Researcher: The target is UPF0122 protein E7680_05965 from Eubacteriales: MFEKDLKIGYLLDFYGEVLSERKRTVLDYYYNDDLSLAEIAAELGISRQAVRELISKAGEELRFLEEKLGLAERFRKTQECAGRLLELLDRNAPEGEVHQAAKELADAVR

The starting antibody Fv is: VH: EVQLVQSGAEVKKPGSSVKVSCKASGYDFNYLYIHWVRQAPGQGLEWIGYILPFLGLAKYAQKFQGRVTLTSDKSTSTAYMELSSLRSEDTAVYYCARSGPVSPQYRVWGQGTTVTVSS VL: DIQMTQSPSSLSASVGDRVTITCRASEHVSNYLSWYQQKPGKVPKLLIYNGNRLKEGVPSRFSGSGSGTDFTLTISSLQPEDVATYYCQHFYSYPATFGQGTRLEIK

Computed backbone of the complex, before any changes:
Amino acid sequence: MFEKDLKIGYLLDFYGEVLSERKRTVLDYYYNDDLSLAEIAAELGISRQAVRELISKAGEELRFLEEKLGLAERFRKTQECAGRLLELLDRNAPEGEVHQAAKELADAVR
Amino acid sequence: EVQLVQSGAEVKKPGSSVKVSCKASGYDFNYLYIHWVRQAPGQGLEWIGYILPFLGLAKYAQKFQGRVTLTSDKSTSTAYMELSSLRSEDTAVYYCARSGPVSPQYRVWGQGTTVTVSS
Amino acid sequence: DIQMTQSPSSLSASVGDRVTITCRASEHVSNYLSWYQQKPGKVPKLLIYNGNRLKEGVPSRFSGSGSGTDFTLTISSLQPEDVATYYCQHFYSYPATFGQGTRLEIK
């Protein structure tokens, strides 16, 4: 059974430009255009099995890039720190807590 | 196929409000920006605003400031646009579209929701 | 706010013609500009991003050029299925405004 890994759509945003055109195209069709394997196969003129293999290989490449570079995780951490800061500001938290949250955000972007 | 599925057409009277939903497929909802764009009959595309569901952070075009509210529900992967004090000029197709945190262009669009404001 | 002005607002051309549509920003937007195609009765679709990058699956007869304030969308050889309205949009700052659109028809 082949299942869509929705994390791949997110990684495609970060690393898609590093992929070959073919790999980027198949992932864009699958994750952004939500085409079925059959629809992609028809569009590319290849078998459904070849589409599965291409998606799998392209997905592995994206996971490898994230394992080595960690850009998506750094961005997620930055968003988490920003959200914490906004929450403190919305509550009118003590200035010291706001300042500490701002420092944590600054540290996350390094 | 469409990964953003919008609620159905609405007919509203002037002065009322409308709330359009945009349900995203999959778990990427929290990490993507959901934009709202409208198109009046025979007219061009007009940007309304965006929401980033992860932060609950929204931005609006000045023209709509004070009349539009963008919200989201992370548990259902659904974004909402509420437009109040409706006028006949608000008659349009309302689209949601998504962009990524790095790639700001709108690669995925909802099917559109027709809102008709008439007395 | 940054205003996007497209030229022309409409045009008719013959199959096989080279078509050029321009988009001018009121302020510098670097290469943060996209082109969208909207066929009659359909939702808009991304065509070009970052000024000159072709979206995956878009025919190679489409191209984009320019940076800063002046951008161009070119169709090298017009086909019947290219009947649409074309919009530019910047995303340099918010609001991310669209051009007013260019309606393209076949003679």

How does it sit?

Modeller: All structures and outcomes here are model predictions, so experiments could show something different. Antibody residues carry HC for heavy chain or LC for light chain, and the others are the target's. Numbering is sequential along each chain.

In CDR-H3, HC Pro101 rests against Tyr10, Asp13, Phe14 and Phe75, while HC Val102 and HC Ser103 hydrogen-bond to Asp13. HC Arg98 hydrogen-bonds to Asn32, and HC Arg107 pairs with Asp28. HC Tyr31 and HC Phe54 lie against the target's helices. In CDR-L2, LC Arg53, LC Lys55 and LC Glu56 form salt bridges with a patch comprising Glu17, Arg24, Asp28 and Asp33. Each design is compared with the parent sequence, meaning the best so far.

Researcher: What does HC Asp28 to Leu do in CDR-H1?

Modeller: The design ranks about the same, so the parent sequence stays. The aspartate only grazes Leu6 and Lys7, whereas leucine settles against Leu6. Elsewhere, HC Val108 loses contact with Asn32. The hydrophobic pairing brings no net benefit in this background.

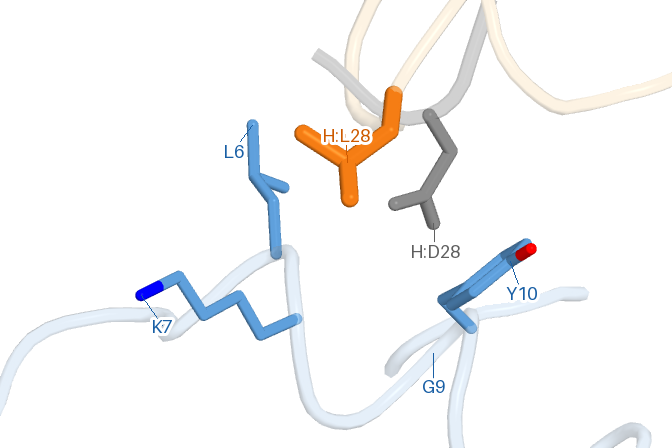
HC Asp28 (gray) to Leu (orange), with target Leu6, Lys7, Gly9 and Tyr10 in blue. Dashes in these pictures mark polar contacts in a single prediction; a bond that most other predictions lack is treated as absent in the text.

Researcher: And HC Ser103 to Arg, in CDR-H3?

Modeller: Predicted affinity decreases. Serine hydrogen-bonds to Asp13 through both its backbone and its hydroxyl. Losing that hydroxyl may be the cost, but the variant cannot be placed reliably, so the arginine's contacts are unknown. Serine stays.

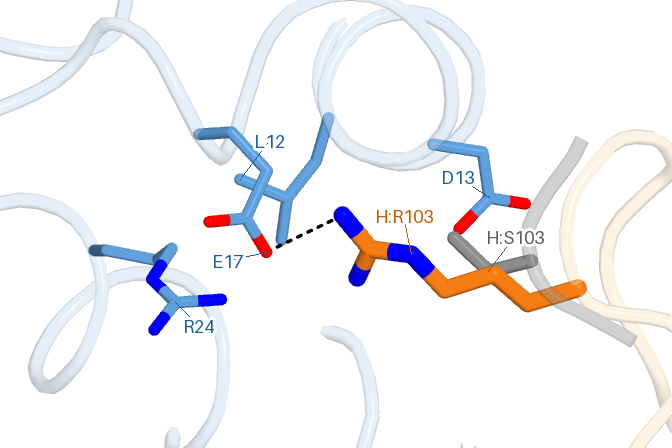
HC Ser103 to Arg, with target Leu12, Asp13, Glu17 and Arg24.

Researcher: What about HC Leu32 to Phe together with HC Val102 to Ala?

Modeller: This design ranks higher and becomes the parent sequence. In CDR-H1, the leucine has no stable contact, but phenylalanine reaches Tyr10. In CDR-H3, alanine keeps valine's backbone bond to Asp13 and its contacts with Asp13 and Phe14. HC Tyr31 gains a hydrogen bond to Arg76, while HC Val108 leaves Asn32. The new aromatic contact is a plausible cause, though neither swap is seen alone.

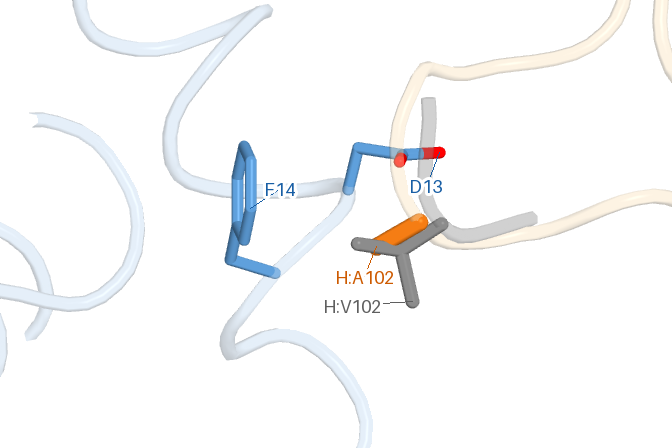
HC Val102 to Ala, with target Asp13 and Phe14.

Researcher: How does HC Asp28 to Leu fare in that background?

Modeller: Predicted affinity increases greatly, and the swap is carried forward. Where aspartate just brushes Leu6, leucine now lies against both Leu6 and Tyr10, although HC Tyr31 loses its bond to Arg76. Since the same swap is neutral in the starting design, context matters: leucine may complete a hydrophobic cluster with HC Phe32 around Tyr10.

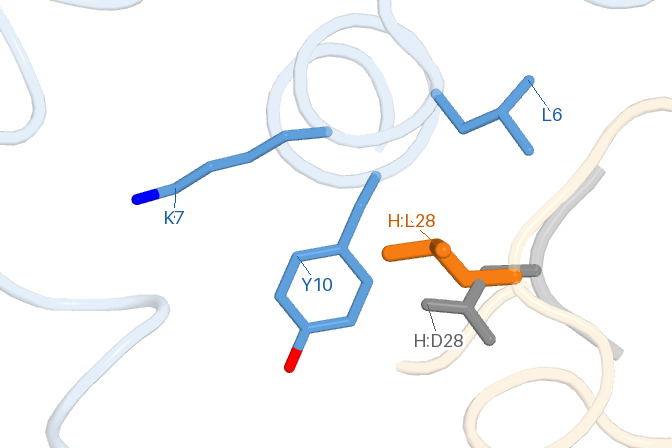
HC Asp28 to Leu, with target Leu6, Lys7 and Tyr10.

Researcher: What happens with HC Pro101 to Leu plus LC Lys55 to Arg?

Modeller: The pair ranks far lower and is dropped. The proline fits against Tyr10, Asp13, Phe14 and Phe75, and the lysine bridges Asp28 and Asp33. No dependable arrangement emerges for the variant. A reshaped CDR-H3 or a poor fit of arginine's broader charged group could be responsible, but the two cannot be separated.

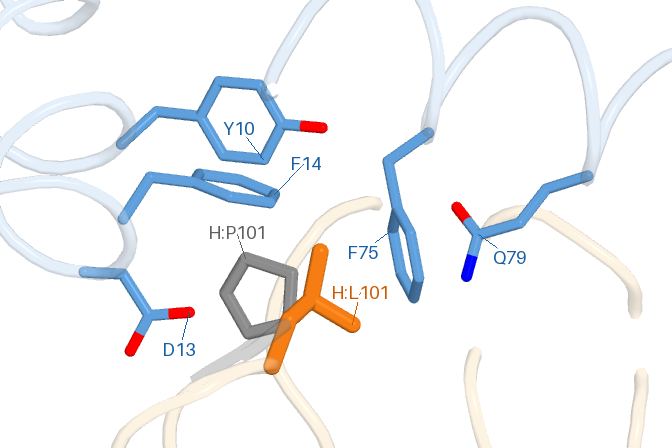
HC Pro101 to Leu, with target Tyr10, Asp13, Phe14, Phe75 and Gln79.

Researcher: And HC Leu28 to Met?

Modeller: Predicted affinity is essentially unchanged, so leucine stays. Methionine preserves the contacts with Leu6 and Tyr10 and also reaches Lys7. Either hydrophobic side chain seems to cover this patch adequately.

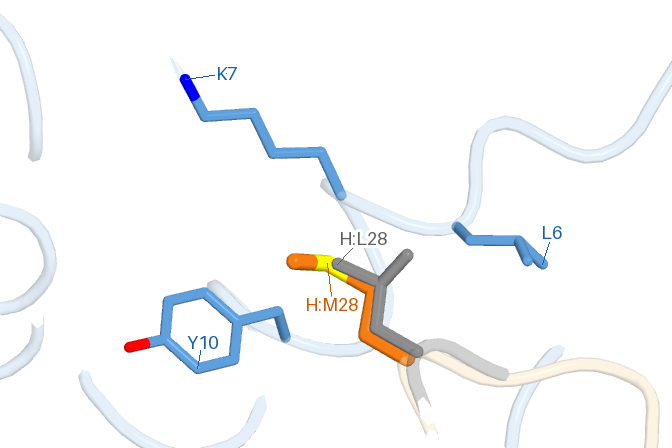
HC Leu28 to Met, with target Leu6, Lys7 and Tyr10.

Researcher: In CDR-H2, what does HC Leu52 to Tyr do?

Modeller: It ranks about level with the parent sequence and is not kept. Leucine hardly reaches Gln79, while the larger tyrosine rests against it. That added contact apparently offers little by itself.

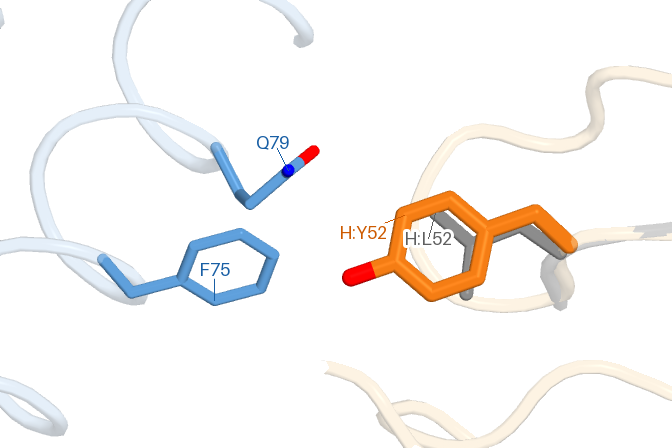
HC Leu52 to Tyr, with target Phe75 and Gln79.

Researcher: How about HC Tyr27 to Leu with HC Phe54 to Arg?

Modeller: Predicted affinity decreases sharply, and neither is kept. At HC position 27 in CDR-H1, both residues merely skim Leu6. In CDR-H2, phenylalanine lies on Gln79 and Glu80. Arginine leaves Gln79, touches Gly83, bonds to the Glu80 backbone and forms salt bridges with Glu80 and Glu87. These gains do not explain the drop. Exposed salt bridges may repay little of the cost of losing a ring, or the tyrosine may support its own loop.

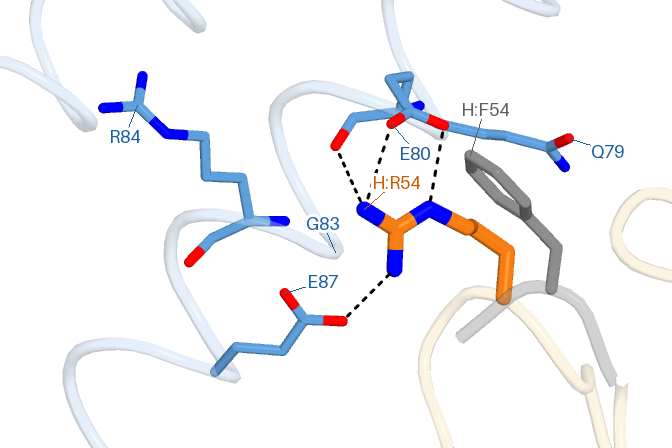
HC Phe54 to Arg, with target Gln79, Glu80, Gly83, Arg84 and Glu87.

Researcher: And HC Tyr27 to Trp alone?

Modeller: That ranks lower, so tyrosine stays. Tryptophan makes the same marginal contact with Leu6. In the framework, HC Gln3 loses its hold on target Tyr31 and Asp34, while HC Val2 meets target Tyr31. The bulkier ring may displace the start of the heavy chain.

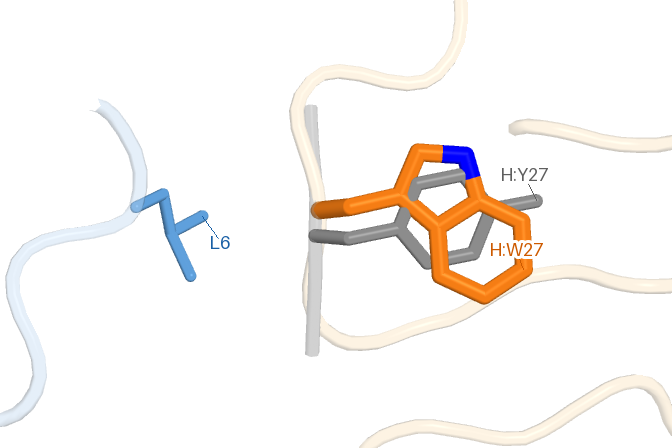
HC Tyr27 to Trp, with target Leu6.

Researcher: What comes of combining HC Leu28 to Met and HC Pro101 to Gln?

Modeller: The ranking hardly moves, and the parent sequence stands. Methionine again adds Lys7. Glutamine gives up proline's close fit against Tyr10, Asp13 and Phe14 but keeps Phe75, and it hydrogen-bonds to Gln79 and, through its backbone, Asp13. HC Leu55 also meets Gln79. New polar contacts may offset the lost packing.

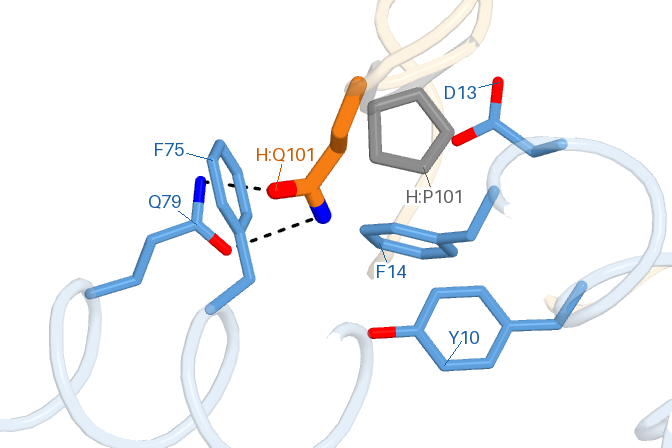
HC Pro101 to Gln, with target Tyr10, Asp13, Phe14, Phe75 and Gln79.

Researcher: What about HC Leu52 to Ile?

Modeller: Predicted affinity decreases, and the swap is discarded. Both isomers scarcely reach Gln79, so the local contact offers no explanation. Among the shifts elsewhere, HC Leu28 loses Tyr10 and HC Gln3 loses target Tyr31 and Asp34. Branching nearer the backbone may alter how the antibody sits.

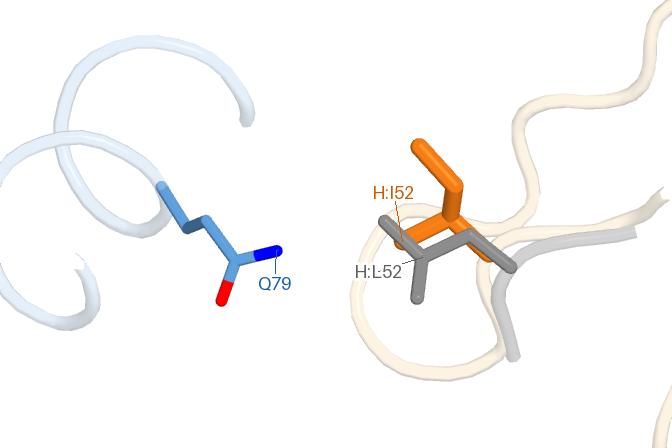
HC Leu52 to Ile, with target Gln79.

Researcher: And HC Arg98 to Ile, at the base of CDR-H3?

Modeller: The design ranks much lower, so arginine remains. Its long polar side chain hydrogen-bonds to Asn32, which the short, nonpolar isoleucine side chain cannot do. The variant's placement is uncertain, but the result suggests that arginine anchors this part of the interface.

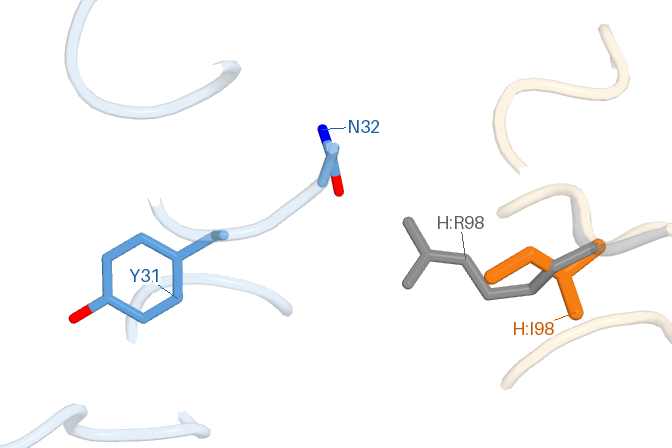
HC Arg98 to Ile, overlaid on the parent sequence's pose, with target Tyr31 and Asn32.

Researcher: What does HC Phe32 to Ala do?

Modeller: There is a large decrease in predicted affinity, and phenylalanine is retained. Its ring lies against Tyr10, across a gap that a methyl group probably cannot fill. The alanine design has no trustworthy pose to confirm this.

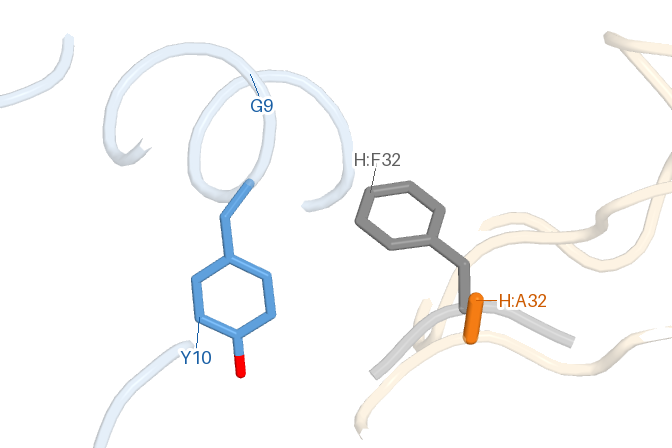
HC Phe32 to Ala, with target Gly9 and Tyr10.

Researcher: How does HC Leu52 to Phe fare?

Modeller: It ranks higher and joins the parent sequence. Leucine's glancing touch on Gln79 becomes firm contact with both Gln79 and Phe75, and HC Ser103 gains a bond to the Asp13 backbone. Reaching Phe75 may be what counts, as leucine, isoleucine and tyrosine all miss it. Tyrosine's hydroxyl perhaps keeps its ring from settling the same way.

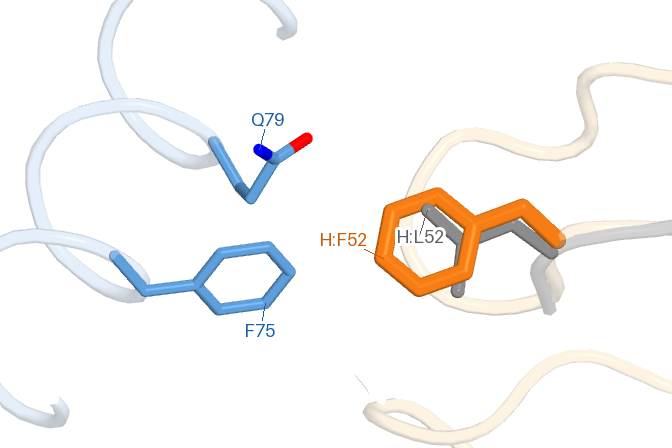
HC Leu52 to Phe, with target Phe75 and Gln79.

Researcher: And HC Leu55 to Val, in the same loop?

Modeller: Predicted affinity decreases, so leucine stays. Both touch Gln79, but valine trades Ala82 for Gly83, while HC Phe54 picks up Arg76. The shorter side chain may cover this helix less well, though the contacts give no clear reason.

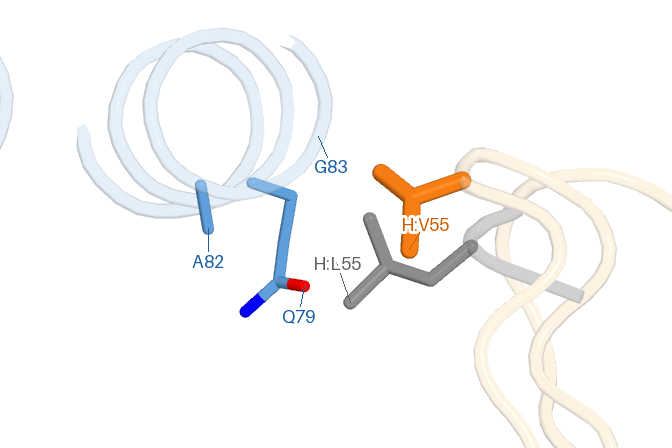
HC Leu55 to Val, with target Gln79, Ala82 and Gly83.

Researcher: What about HC Tyr27 to Ile?

Modeller: This one ranks lower and is set aside. Isoleucine, like tyrosine, only brushes Leu6, so target contacts do not account for it. Together with the tryptophan and leucine designs, it suggests that tyrosine helps shape CDR-H1.

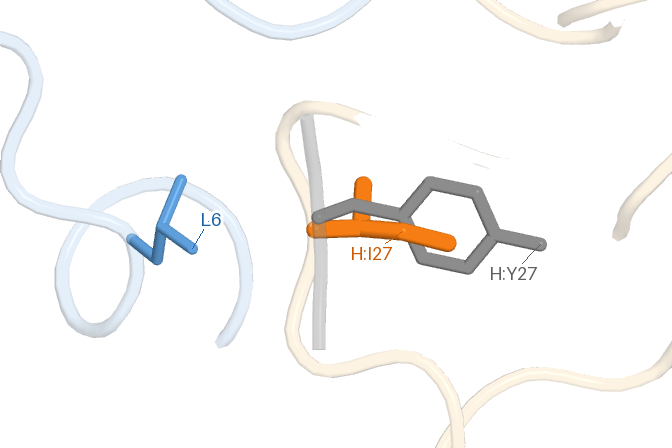
HC Tyr27 to Ile, with target Leu6.

Researcher: And HC Phe32 to Tyr?

Modeller: Predicted affinity decreases steeply, so phenylalanine stays. Tyrosine keeps the contact with Tyr10 and adds hydrogen bonds to the backbone of Gly9 and Tyr10. Those bonds may not repay stripping water from a hydroxyl and crowding it against a helix.

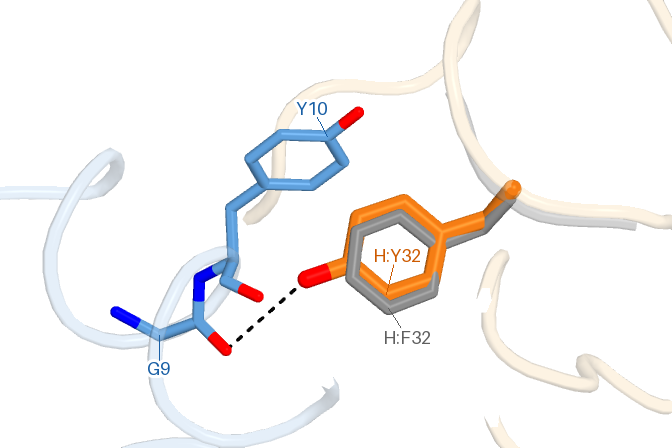
HC Phe32 to Tyr, with target Gly9 and Tyr10.

Researcher: What happens when HC Leu55 to Val and HC Ser103 to Arg come together?

Modeller: The design ranks about the same, and neither is adopted. Valine again exchanges Ala82 for Gly83. Arginine loses serine's side-chain bonds to Asp13 but keeps the backbone one and forms a salt bridge with Asp28, which LC Lys55 gives up. HC Pro101 also loses Tyr10. Each swap ranks lower alone, the arginine in an earlier parent sequence, so their effects appear to depend on their surroundings.

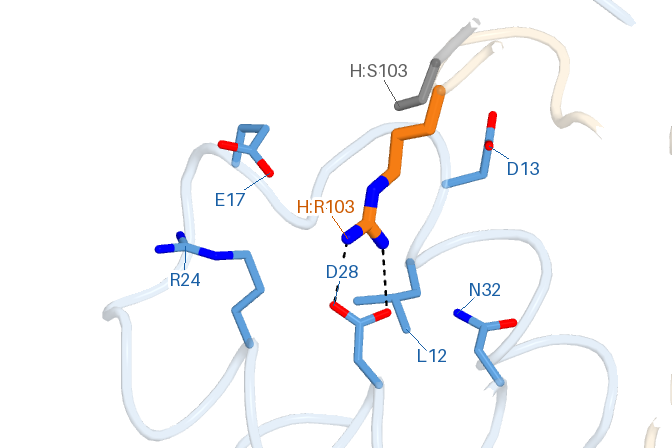
HC Ser103 to Arg, with target Leu12, Asp13, Glu17, Arg24, Asp28 and Asn32.

Researcher: Which design is best overall?

Modeller: The one carrying HC Asp28 to Leu, HC Leu32 to Phe, HC Leu52 to Phe and HC Val102 to Ala, which ranks far higher than the start.

Its sequence is: VH: EVQLVQSGAEVKKPGSSVKVSCKASGYLFNYFYIHWVRQAPGQGLEWIGYIFPFLGLAKYAQKFQGRVTLTSDKSTSTAYMELSSLRSEDTAVYYCARSGPASPQYRVWGQGTTVTVSS VL: DIQMTQSPSSLSASVGDRVTITCRASEHVSNYLSWYQQKPGKVPKLLIYNGNRLKEGVPSRFSGSGSGTDFTLTISSLQPEDVATYYCQHFYSYPATFGQGTRLEIK

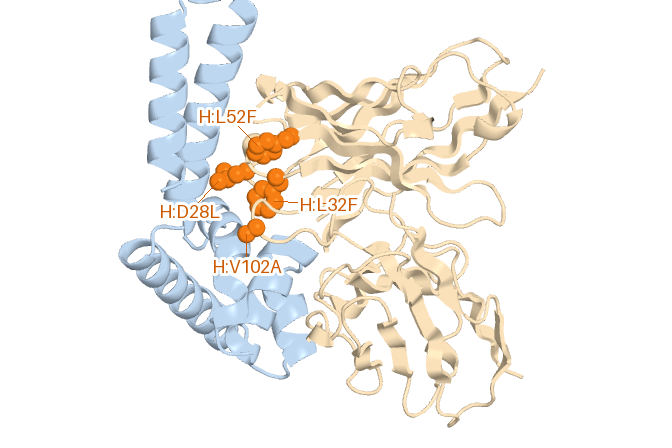
The final complex, with the target pale blue, the antibody pale orange and side chains that differ from the start as orange spheres.

Researcher: So what does this target want from a binder?

Modeller: The predictions favor hydrophobic cover on two helical patches. Around Leu6 and Tyr10, that means phenylalanine at HC 32 with leucine or methionine at HC 28. Around Phe75, Gln79 and Ala82, it means phenylalanine at HC 52 and preferably leucine at HC 55.

They also favor keeping HC Arg98 on Asn32 and the CDR-H3 backbone on Asp13, where a small alanine suffices at HC 102 and neither proline at HC 101 nor serine at HC 103 is bettered. The salt bridges from HC Arg107 and CDR-L2 persist in the best design, though no swap isolates their worth.

The predictions argue against shrinking HC Phe32 or giving it a hydroxyl, against isoleucine at HC 52, and against replacing HC Tyr27, despite its slight contact. Extra hydrogen bonds or salt bridges are no guarantee of higher predicted affinity here. The gains accompany nonpolar side chains that reach the target's Tyr10 and Phe75.